# A minibinder against the bacterial protein Catalytic

Target sequence: MEAKNRRRIFLWSGPRNISTALMYSFAQRNDTVVADEPLYGHYLSHSSAKPFHPGADEILSKMETDGEKVVEGMLGPQQKPVAFFKNMSHHLIQLDWQFMQAGANIILTRNPEEMLLSFSKVIDKPGMEDVGYAMQLKLVEYLQTMNLPFVVLDAKKVLMDPEGQLRKLCDFLGVPFEKRMLSWSKGPIPEDGLWAKFWYKNVHLSTGFQPYEKKEIVFPEHLLPLLGECQPIYERLVKHAL

Starting binder: NDDDDEWFEMMREPFRAMLRAYRRNGGGDNDEDLEDFWRFIFRNFFDDDFDDDDQLIRLKKIFDEVAKE

Structure prediction before any mutation:
């Protein structure tokens, strides 16, 4: 009877973050099974994204699309004491959030100046929906209102000190830190989503967390209004950061 | 001799497939419609920071080239 070692971990990531690296890190643990975006089929079937996704038919035929059934699966029997669910925050559409009480919640966020600069390289006029800070604020406010356990991870802090941040995270989760979480072999893992063959090229070439590198670039003036909206949200999120 | 070069060339066919599906479902060919489609791709598939900005810029150029075919 080691109920204290049984854990469900829900990662809720914003865009342009290190969620897949965190999934690969947890996949190294002997006591953990990971899942790659189990809500993706639900998201595709209930959003405007479906008409534009060339692999949508394969995903919709192989992944569960009913969000309540996806949740039932995440709350179901675990093959290992720890289950780590890598999720994207924007996949939370048309779904009750009460299941989050059945585990520990991690909000993964990133400095908005760096996020918007990255977006501006390939998207001319990003909006709040693209960068997701309002959605992450809604999640934190829900978790606070419901008095549910959560922490925030800040991508920069993780990349600057992966061991220190993972030790703090494991303490919060009530699981032992394992040094094997700091590195992995090149190549895919069995839990990779159907989309990984196209999009995880750099993850598959990696063997651990990439060092943080600050970019010294002049911030585009046209993005200052959006930055002004995002920055106060980010500052509220990181008050809960490890 | 750069693994990145092979990856960029490999991505042309996925982008062609995405654009064929987009157009079959009534997607528009003007610059704003194609930019909206790129935004969808970017938001849903490039959510990890393993892909650096220079790679993303090259991928956008490849997407734009394929869209003009």
């Amino acid at each position: 009877m080691e109920a204290k070692n049984r854990r469900r971990i829900f990662l809720w990531s914003g865009p342009r973050n290190i969620s897949t690296a965190l999934m690969y890190s947890f996949a190294q643990r002997n006591d953990t099974v990971v899942a790659d975006e189990p809500l993706y089929g639900h998201y595709l079937s209930h959003s405007s994204a479906k008409p534009f996704h060339p692999g949508a038919d394969e995903i919709l035929s192989k992944m569960e699309t009913d969000g309540e059934k996806v949740v039932e699966g995440m709350l179901g029997p675990q093959q290992k004491p720890v289950a780590f669910f890598k999720n994207m925050s924007h996949h939370l559409i048309q779904l009750d959030w009460q299941f989050m009480q059945a585990g520990a919640n991690i909000i993964l966020t990133r400095n908005p100046e760096e996020m918007l600069l990255s977006f501006s390289k390939v998207i001319d006029k990003p909006g709040m929906e693209d960068v997701g800070y309002a959605m992450q604020l809604k999640l934190v406010e829900y978790l606070q209102t419901m008095n549910l356990p959560f922490v925030v991870l800040d991508a920069k802090k993780v990349l600057m000190d992966p061991e220190g941040q993972l030790r703090k995270l494991c303490d919060f989760l009530g699981v032992p830190f394992e040094k094997r979480m700091l590195s992995w072999s090149k190549g895919p893992i069995p839990e990779d989503g159907l989309w990984a063959k196209f999009w995880y090229k750099n993850v598959h070439l990696s063997t651990g967390f990439q060092p943080y590198e600050k970019k010294e670039i002049v911030f585009p003036e046209h993005l200052l209004p959006l930055l002004g909206e995002c920055q106060p949200i980010y500052e509220r999120l990181v008050k809960h950061a490890l | 001799n750069d693994d990145d070069d092979e990856w960029f060339e490999m991505m042309r066919e996925p982008f062609r497939a995405m654009l064929r599906a987009y157009r079959r479902n009534g997607g528009g060919d003007n610059d704003e419609d194609l930019e909206d489609f790129w935004r969808f791709i970017f938001r849903n598939f490039f959510d990890d920071d393993f892909d650096d900005d220079d790679q993303l810029i090259r991928l956008k150029k490849i997407f734009d080239e394929v869209a003009k075919e």

All structures and binding outcomes here are computer predictions, not measurements.

## Helix 2 and the acidic loop

Round 1 changes the binder with F45A, D47E and D48E. F45 rests against target H53, W195 and W199, D47 lies near the like-charged target E37, and D48 hydrogen-bonds to target S19 and T20. Affinity is expected to stay about level. A45 keeps only W199, while the glutamates largely reproduce the aspartates' contacts, including the approach to E37.

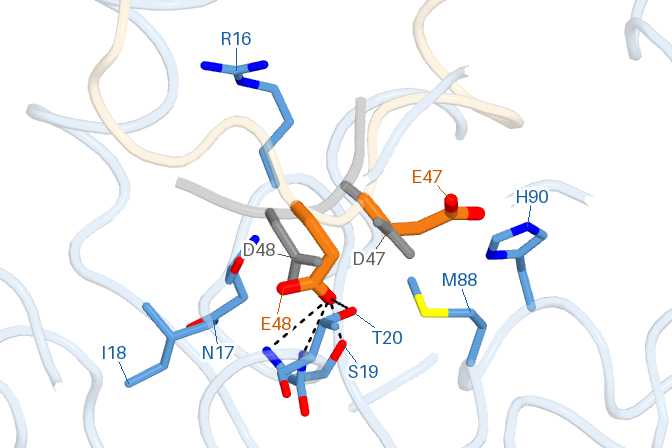
Binder changes D47E and D48E near target R16, S19, T20 and M88, with old side chains gray, new ones orange and target residues blue. Only one of the repeated predictions is pictured each time, with dashes for its possible hydrogen bonds; only those that persist from model to model count as bonds in the text.

Round 2 tries N25S and F37W, where the old residues touch target P51 and F52, respectively. No real change in affinity is predicted. Both replacements contact F52, so the larger ring seems to do the same job as the smaller one.

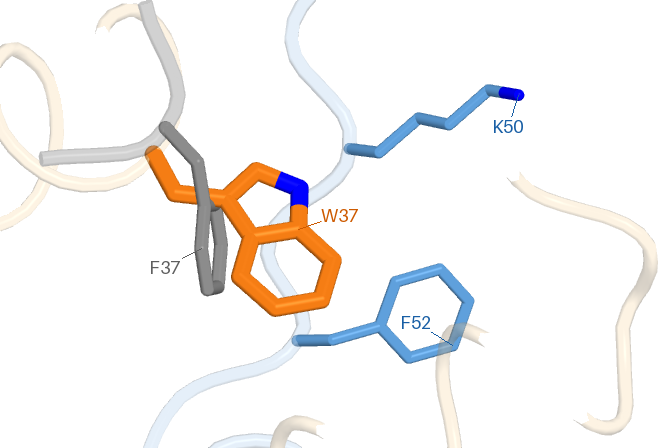
Binder change F37W beside target K50 and F52.

Round 3 combines F42Y, R43L and F45Q. F42 sits among target R16, F119, V122 and I123, R43 forms a salt bridge with target E129, and F45 meets the H53/W199 patch. Expected affinity holds steady. Y42 keeps the same neighbors, L43 reaches target P15, F119 and D130, and Q45 hydrogen-bonds to target Y40, H53 and W199, perhaps offsetting the lost salt bridge.

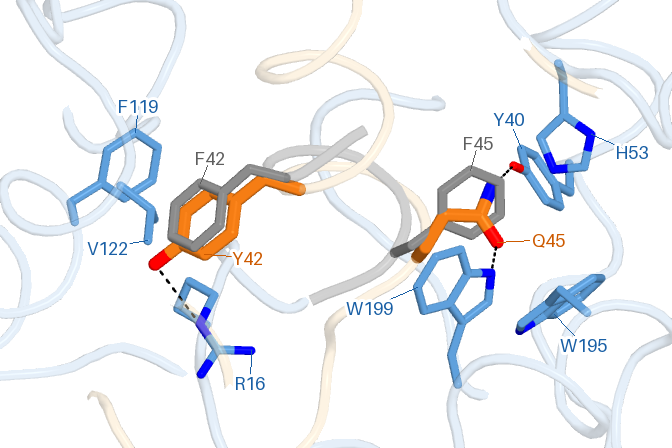
Binder changes F42Y and F45Q among target R16, Y40, H53, F119 and W199.

Round 4 introduces F40M, F42V and L56Q. F40 lies against target A49, F52 and H53, F42 occupies the site by target F119, and L56 in helix 3 grazes target R16, S118 and V122. The set is expected to reduce affinity. M40 retains only F52, V42 loses R16, and Q56 hydrogen-bonds to R16. Thinner nonpolar packing may be responsible, though no change is isolated.

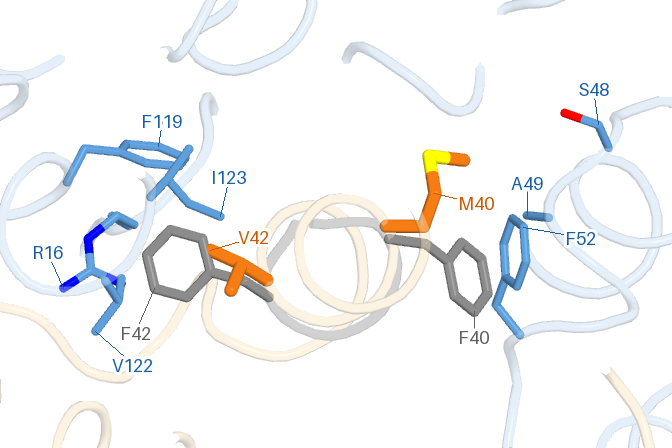
Binder changes F40M and F42V near target A49, F52, F119, V122 and I123.

Round 5 makes the single change R39A. The helix 2 arginine touches target I123, hydrogen-bonds to the target K125 backbone and pairs with target D130. This is expected to enhance affinity, and the variant replaces the start as the running best. A39 still touches I123, and binder R43 takes over the salt bridge to D130. One arginine may be enough here, while alanine favors the helix and avoids crowding positive charges.

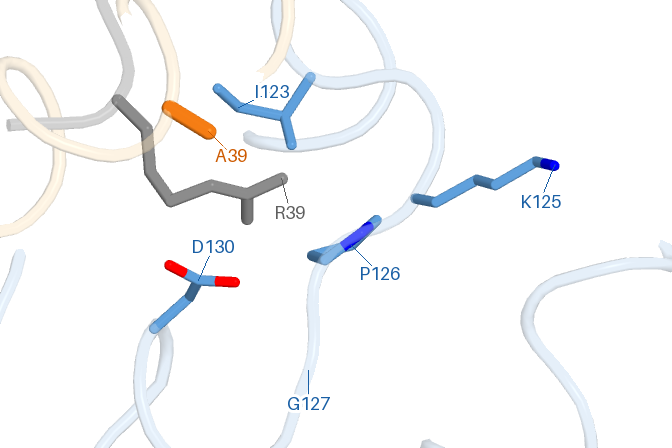
Binder change R39A beside target I123, K125 and D130.

## Helix 1 and the target's aromatic patches

Round 6 brings M18Q, N25Q and L56M. M18 contacts target P54, N25 skims target F52, and L56 leans on target R16. Predicted affinity is essentially unchanged, although the binder shifts position. Q18 spreads across target F52, H53 and P54, Q25 meets F52, and M56 makes only glancing contact. Gains along helix 1 may balance losses along helix 2.

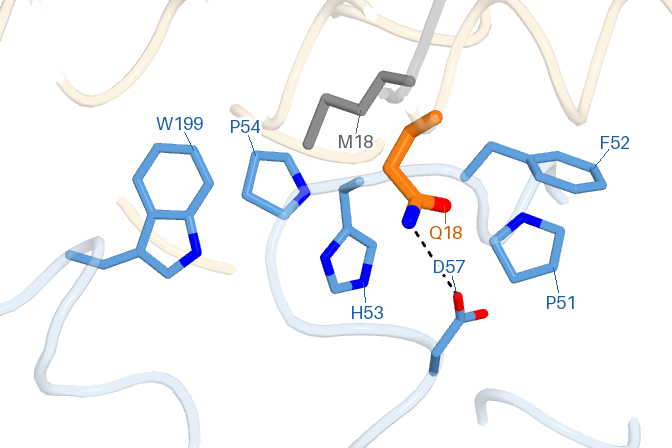
Binder change M18Q near target F52, H53 and P54.

Round 7 tests M18V with the loop changes D49F and F50W. M18 touches target P54, D49 shares a backbone hydrogen bond with target N17, and F50 brushes target R16 and N202. Reduced affinity is expected. V18 contacts target F52 and P54, F49 rests on R16 without the N17 bond, and W50 hydrogen-bonds to target Q210. Valine's poor fit to helices, or the loss of an acid near R16, could outweigh these contacts.

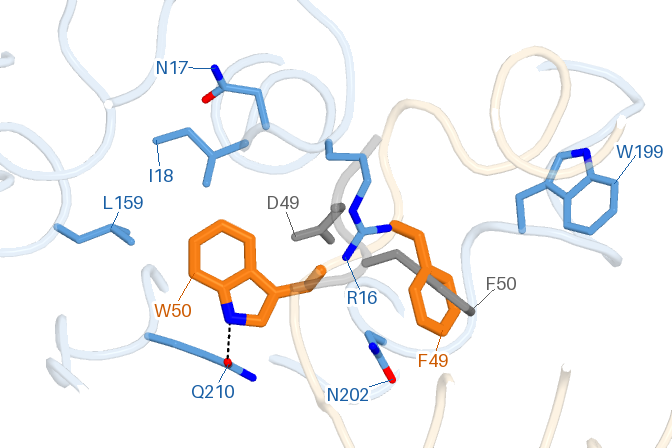
Binder changes D49F and F50W near target R16, N17, N202 and Q210.

Round 8 makes M10L alone, at a methionine that only just reaches target K197. The prediction shows no appreciable shift in affinity. L10 has no lasting target contact, so the position probably contributes little in this design.

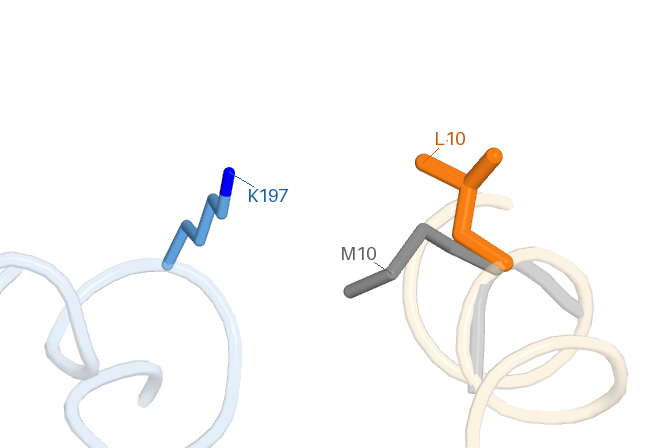
Binder change M10L near target K197.

Round 9 groups W7Y, F42L and D47R. W7 lies along target K201, and F42 touches target R16, F119, V122 and I123. D47 contacts target R16, M88 and H90 but is close to the acidic E37. Together the changes are expected to enhance affinity, and all three enter the running best. Y7 adds a hydrogen bond to the target F198 backbone, L42 keeps only I123, and R47 pairs with E37 while touching target Y40 and Y200. Relief of charge repulsion is a plausible reason, but the credit cannot be divided.

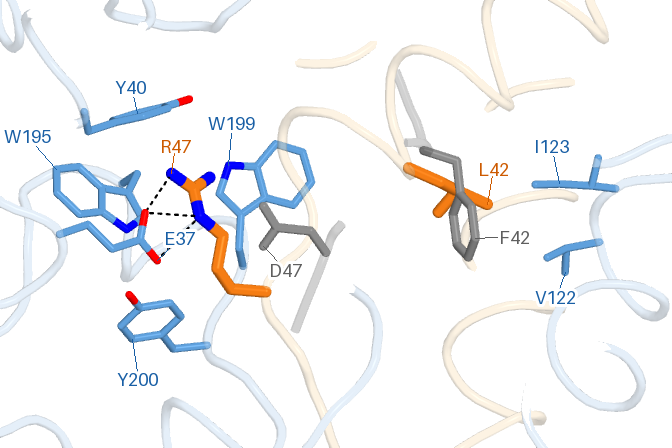
Binder changes D47R and F42L among target E37, Y40, I123 and Y200.

Round 10 applies M18I, D52T and L56Q. M18 spans target P54 and W199, D52 hydrogen-bonds to target N202, and L56 rests against target V122. This combination is expected to reduce affinity sharply. I18 loses W199, T52 loses the hydrogen bond, and Q56 turns to target R16, while binder W38 and K60 also stop packing against V122. L56Q and a beta-branched residue at 18 have each appeared in an earlier setback, making both suspects without isolating either.

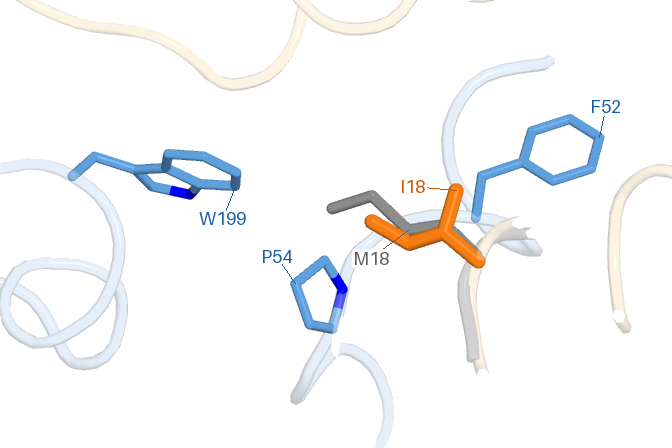
Binder change M18I near target F52, P54 and W199.

Round 11 pairs I41F with R47Q. I41 in helix 2 hardly reaches target W199, and R47 holds the salt bridge to target E37. Affinity is expected to remain similar. F41 settles against W199, and Q47 contacts target P15, R16, M88 and H90. Either this packing compensates for the salt bridge, or avoiding an acid at 47 matters more than having a base.

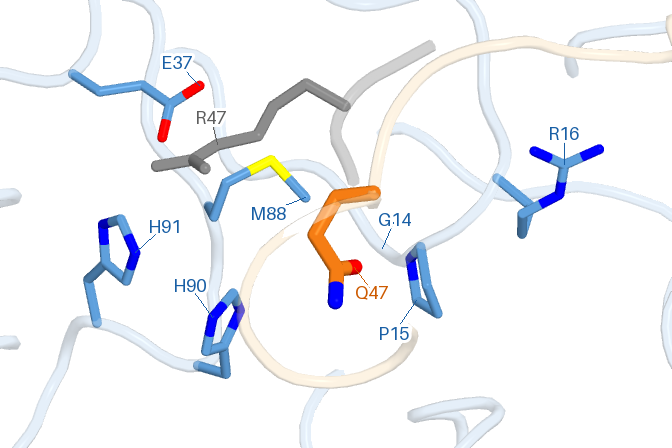
Binder change R47Q among target P15, R16, E37, M88 and H90.

Round 12 makes Y22W, at a helix 1 tyrosine in faint contact with target F52. The swap is predicted to be neutral for affinity. W22 meets F52 more fully, but binder W38 and A39 lose packing against target V122 and I123, possibly cancelling the gain.

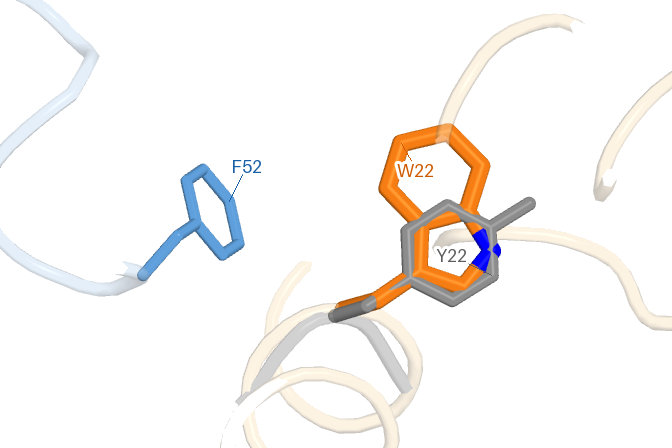
Binder change Y22W beside target F52.

Round 13 turns to A21S, where the alanine also touches target F52. Expected affinity scarcely moves. S21 keeps that contact and hydrogen-bonds to the target P51 backbone, a bond that may simply replace one to water.

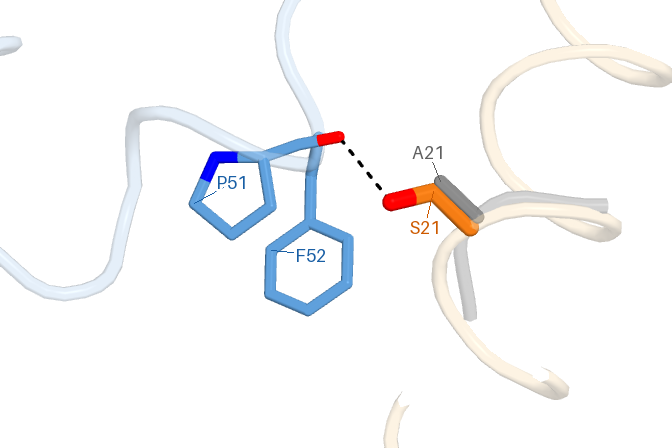
Binder change A21S beside target P51 and F52.

## Polar contacts around helix 2 and the loop

Round 14 joins R43K and F46N. R43 forms salt bridges with target E129 and D130, and F46 lies against target W199. The pair is expected to reduce affinity. K43 holds only E129, and N46 still touches W199 but offers a small amide in place of a ring. Since R43L was tolerated in an earlier combination, the lost ring may matter more, though this remains uncertain.

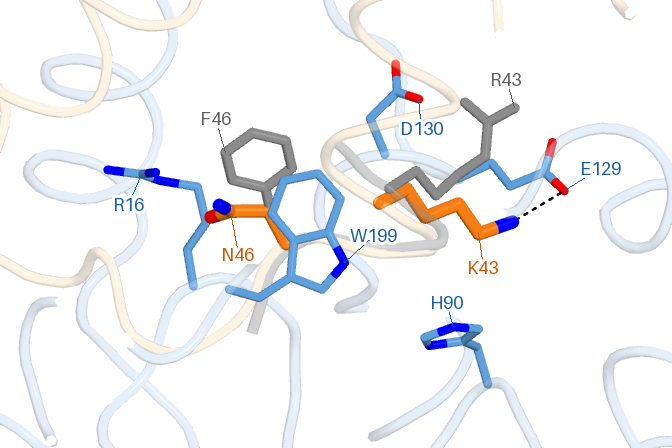
Binder changes R43K and F46N near target E129, D130 and W199.

Round 15 makes D4E, N25F and D48S. D4 pairs with target K201, N25 touches target F52, and D48 now only skirts target W199 and N202. Little difference in affinity is expected. E4 trades its salt bridge for contact with target L205, F25 covers target P51 and F52, and S48 hydrogen-bonds to target R16. These gains and losses appear to even out.

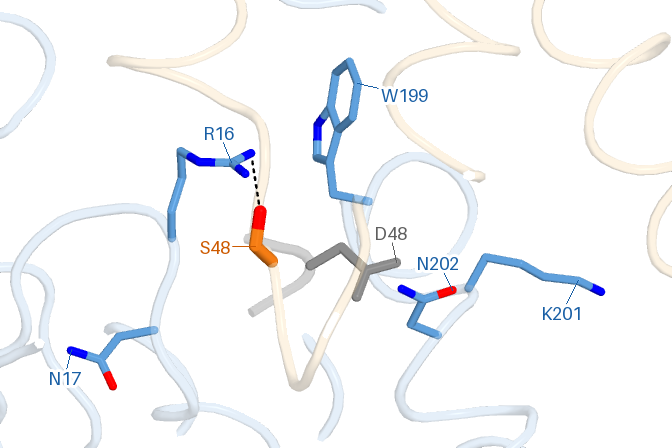
Binder change D48S near target R16, W199 and N202.

Round 16 tries N1S, P14A and N44E. N1 has no stable target contact, P14 touches target P54 and F198, and N44 hydrogen-bonds to target Y43 and touches A49. Enhanced affinity is expected, and the running best takes all three. S1 stays free, A14 keeps the proline's contacts, and E44 hydrogen-bonds to both target Y43 and H90. Removing a proline may steady helix 1, and glutamate's reach may suit the polar site, but neither is tested alone.

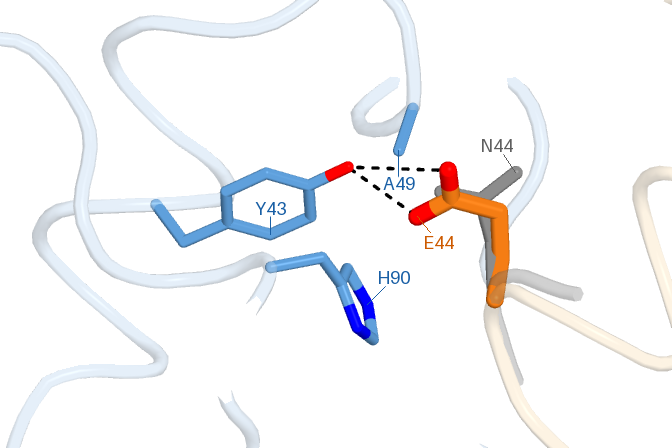
Binder change N44E among target Y43, A49 and H90.

Round 17 combines M10L and E35D. M10 now lies against target K197 and F198, while E35 touches target I123 and D124 and hydrogen-bonds to the D124 and K125 backbone. The two are expected to enhance affinity and are carried forward. L10 keeps both neighbors, D35 withdraws from the target, and binder F46 gains contact with target R16. The contacts do not readily explain the gain. Moving an acid away from D124 may help, or leucine, neutral in round 8, may matter now that position 10 is engaged.

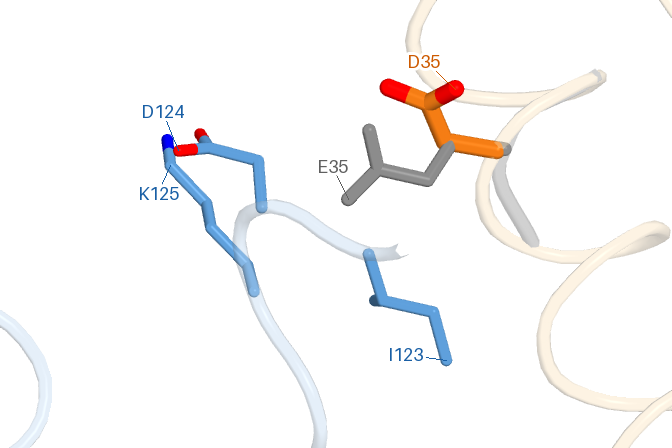
Binder change E35D near target I123, D124 and K125.

Round 18 tests L10V, N25M and F45Y. L10 contacts target K197 and F198, N25 meets target F52, and F45 sits against target H53, P54 and W199. A reduction in affinity is expected. V10 loses K197, M25 adds target P51, and Y45 leaves P54 and hydrogen-bonds to the target A49 backbone. Positions 25 and 45 have tolerated other changes, so valine in the helix or the repositioned ring may be the cost.

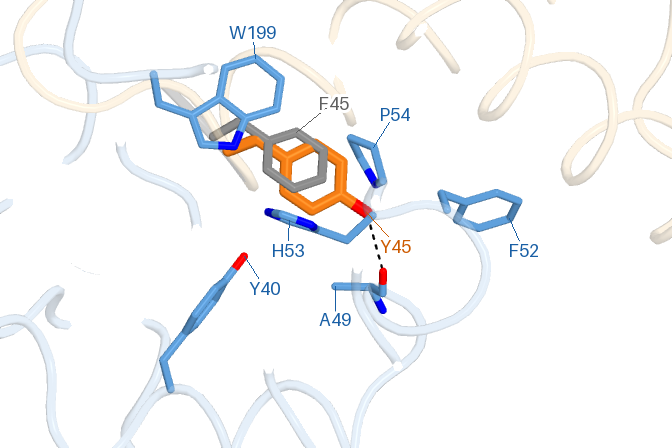
Binder change F45Y among target A49, F52, H53, P54 and W199.

## The whole interface

The best design comes from round 17 and carries N1S, W7Y, M10L, P14A, E35D, R39A, F42L, N44E and D47R. Its modelled interface is confident, and its affinity is expected to be greatly enhanced over the start.

Final binder: SDDDDEYFELMREAFRAMLRAYRRNGGGDNDEDLDDFWAFILREFFRDDFDDDDQLIRLKKIFDEVAKE

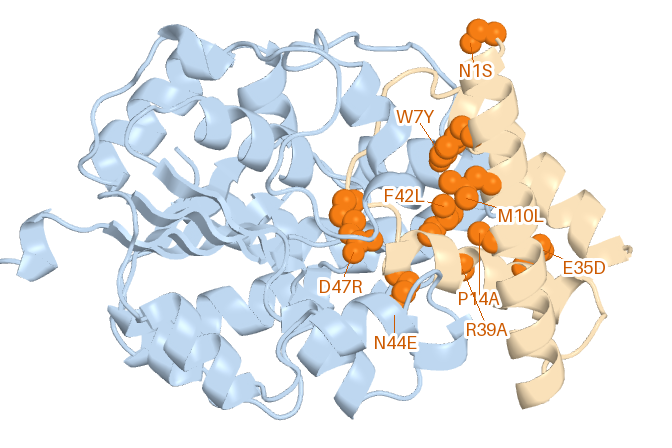
The final complex, with the target pale blue, the binder pale orange and side chains that differ from the start as orange spheres.

The predictions favor a largely nonpolar helix 1 face, with binder Y7, L10, M11, A14 and M18 covering target P54, F198 and W199. Binder F37 and F40 meet target F52, F45 and F46 meet target W199, and A39, L42 and L56 line the target's V122/I123 patch.

Among polar contacts, they favor binder R43 at target E129 and D130, E44 at target Y43 and H90, and arginine or possibly glutamine at 47 near target E37. Binder D49 pairs with target R16 and R110, and D52 with target K215.

Extra contact around target F52 from binder positions 21, 22 or 25 brings no predicted benefit. The predictions disfavor combinations that put beta-branched residues at binder positions 10, 18 or 42, place glutamine at 56, remove the rings at 40 or 46, or remove the acids at 49 or 52. Each of these cautions rests on several changes made together.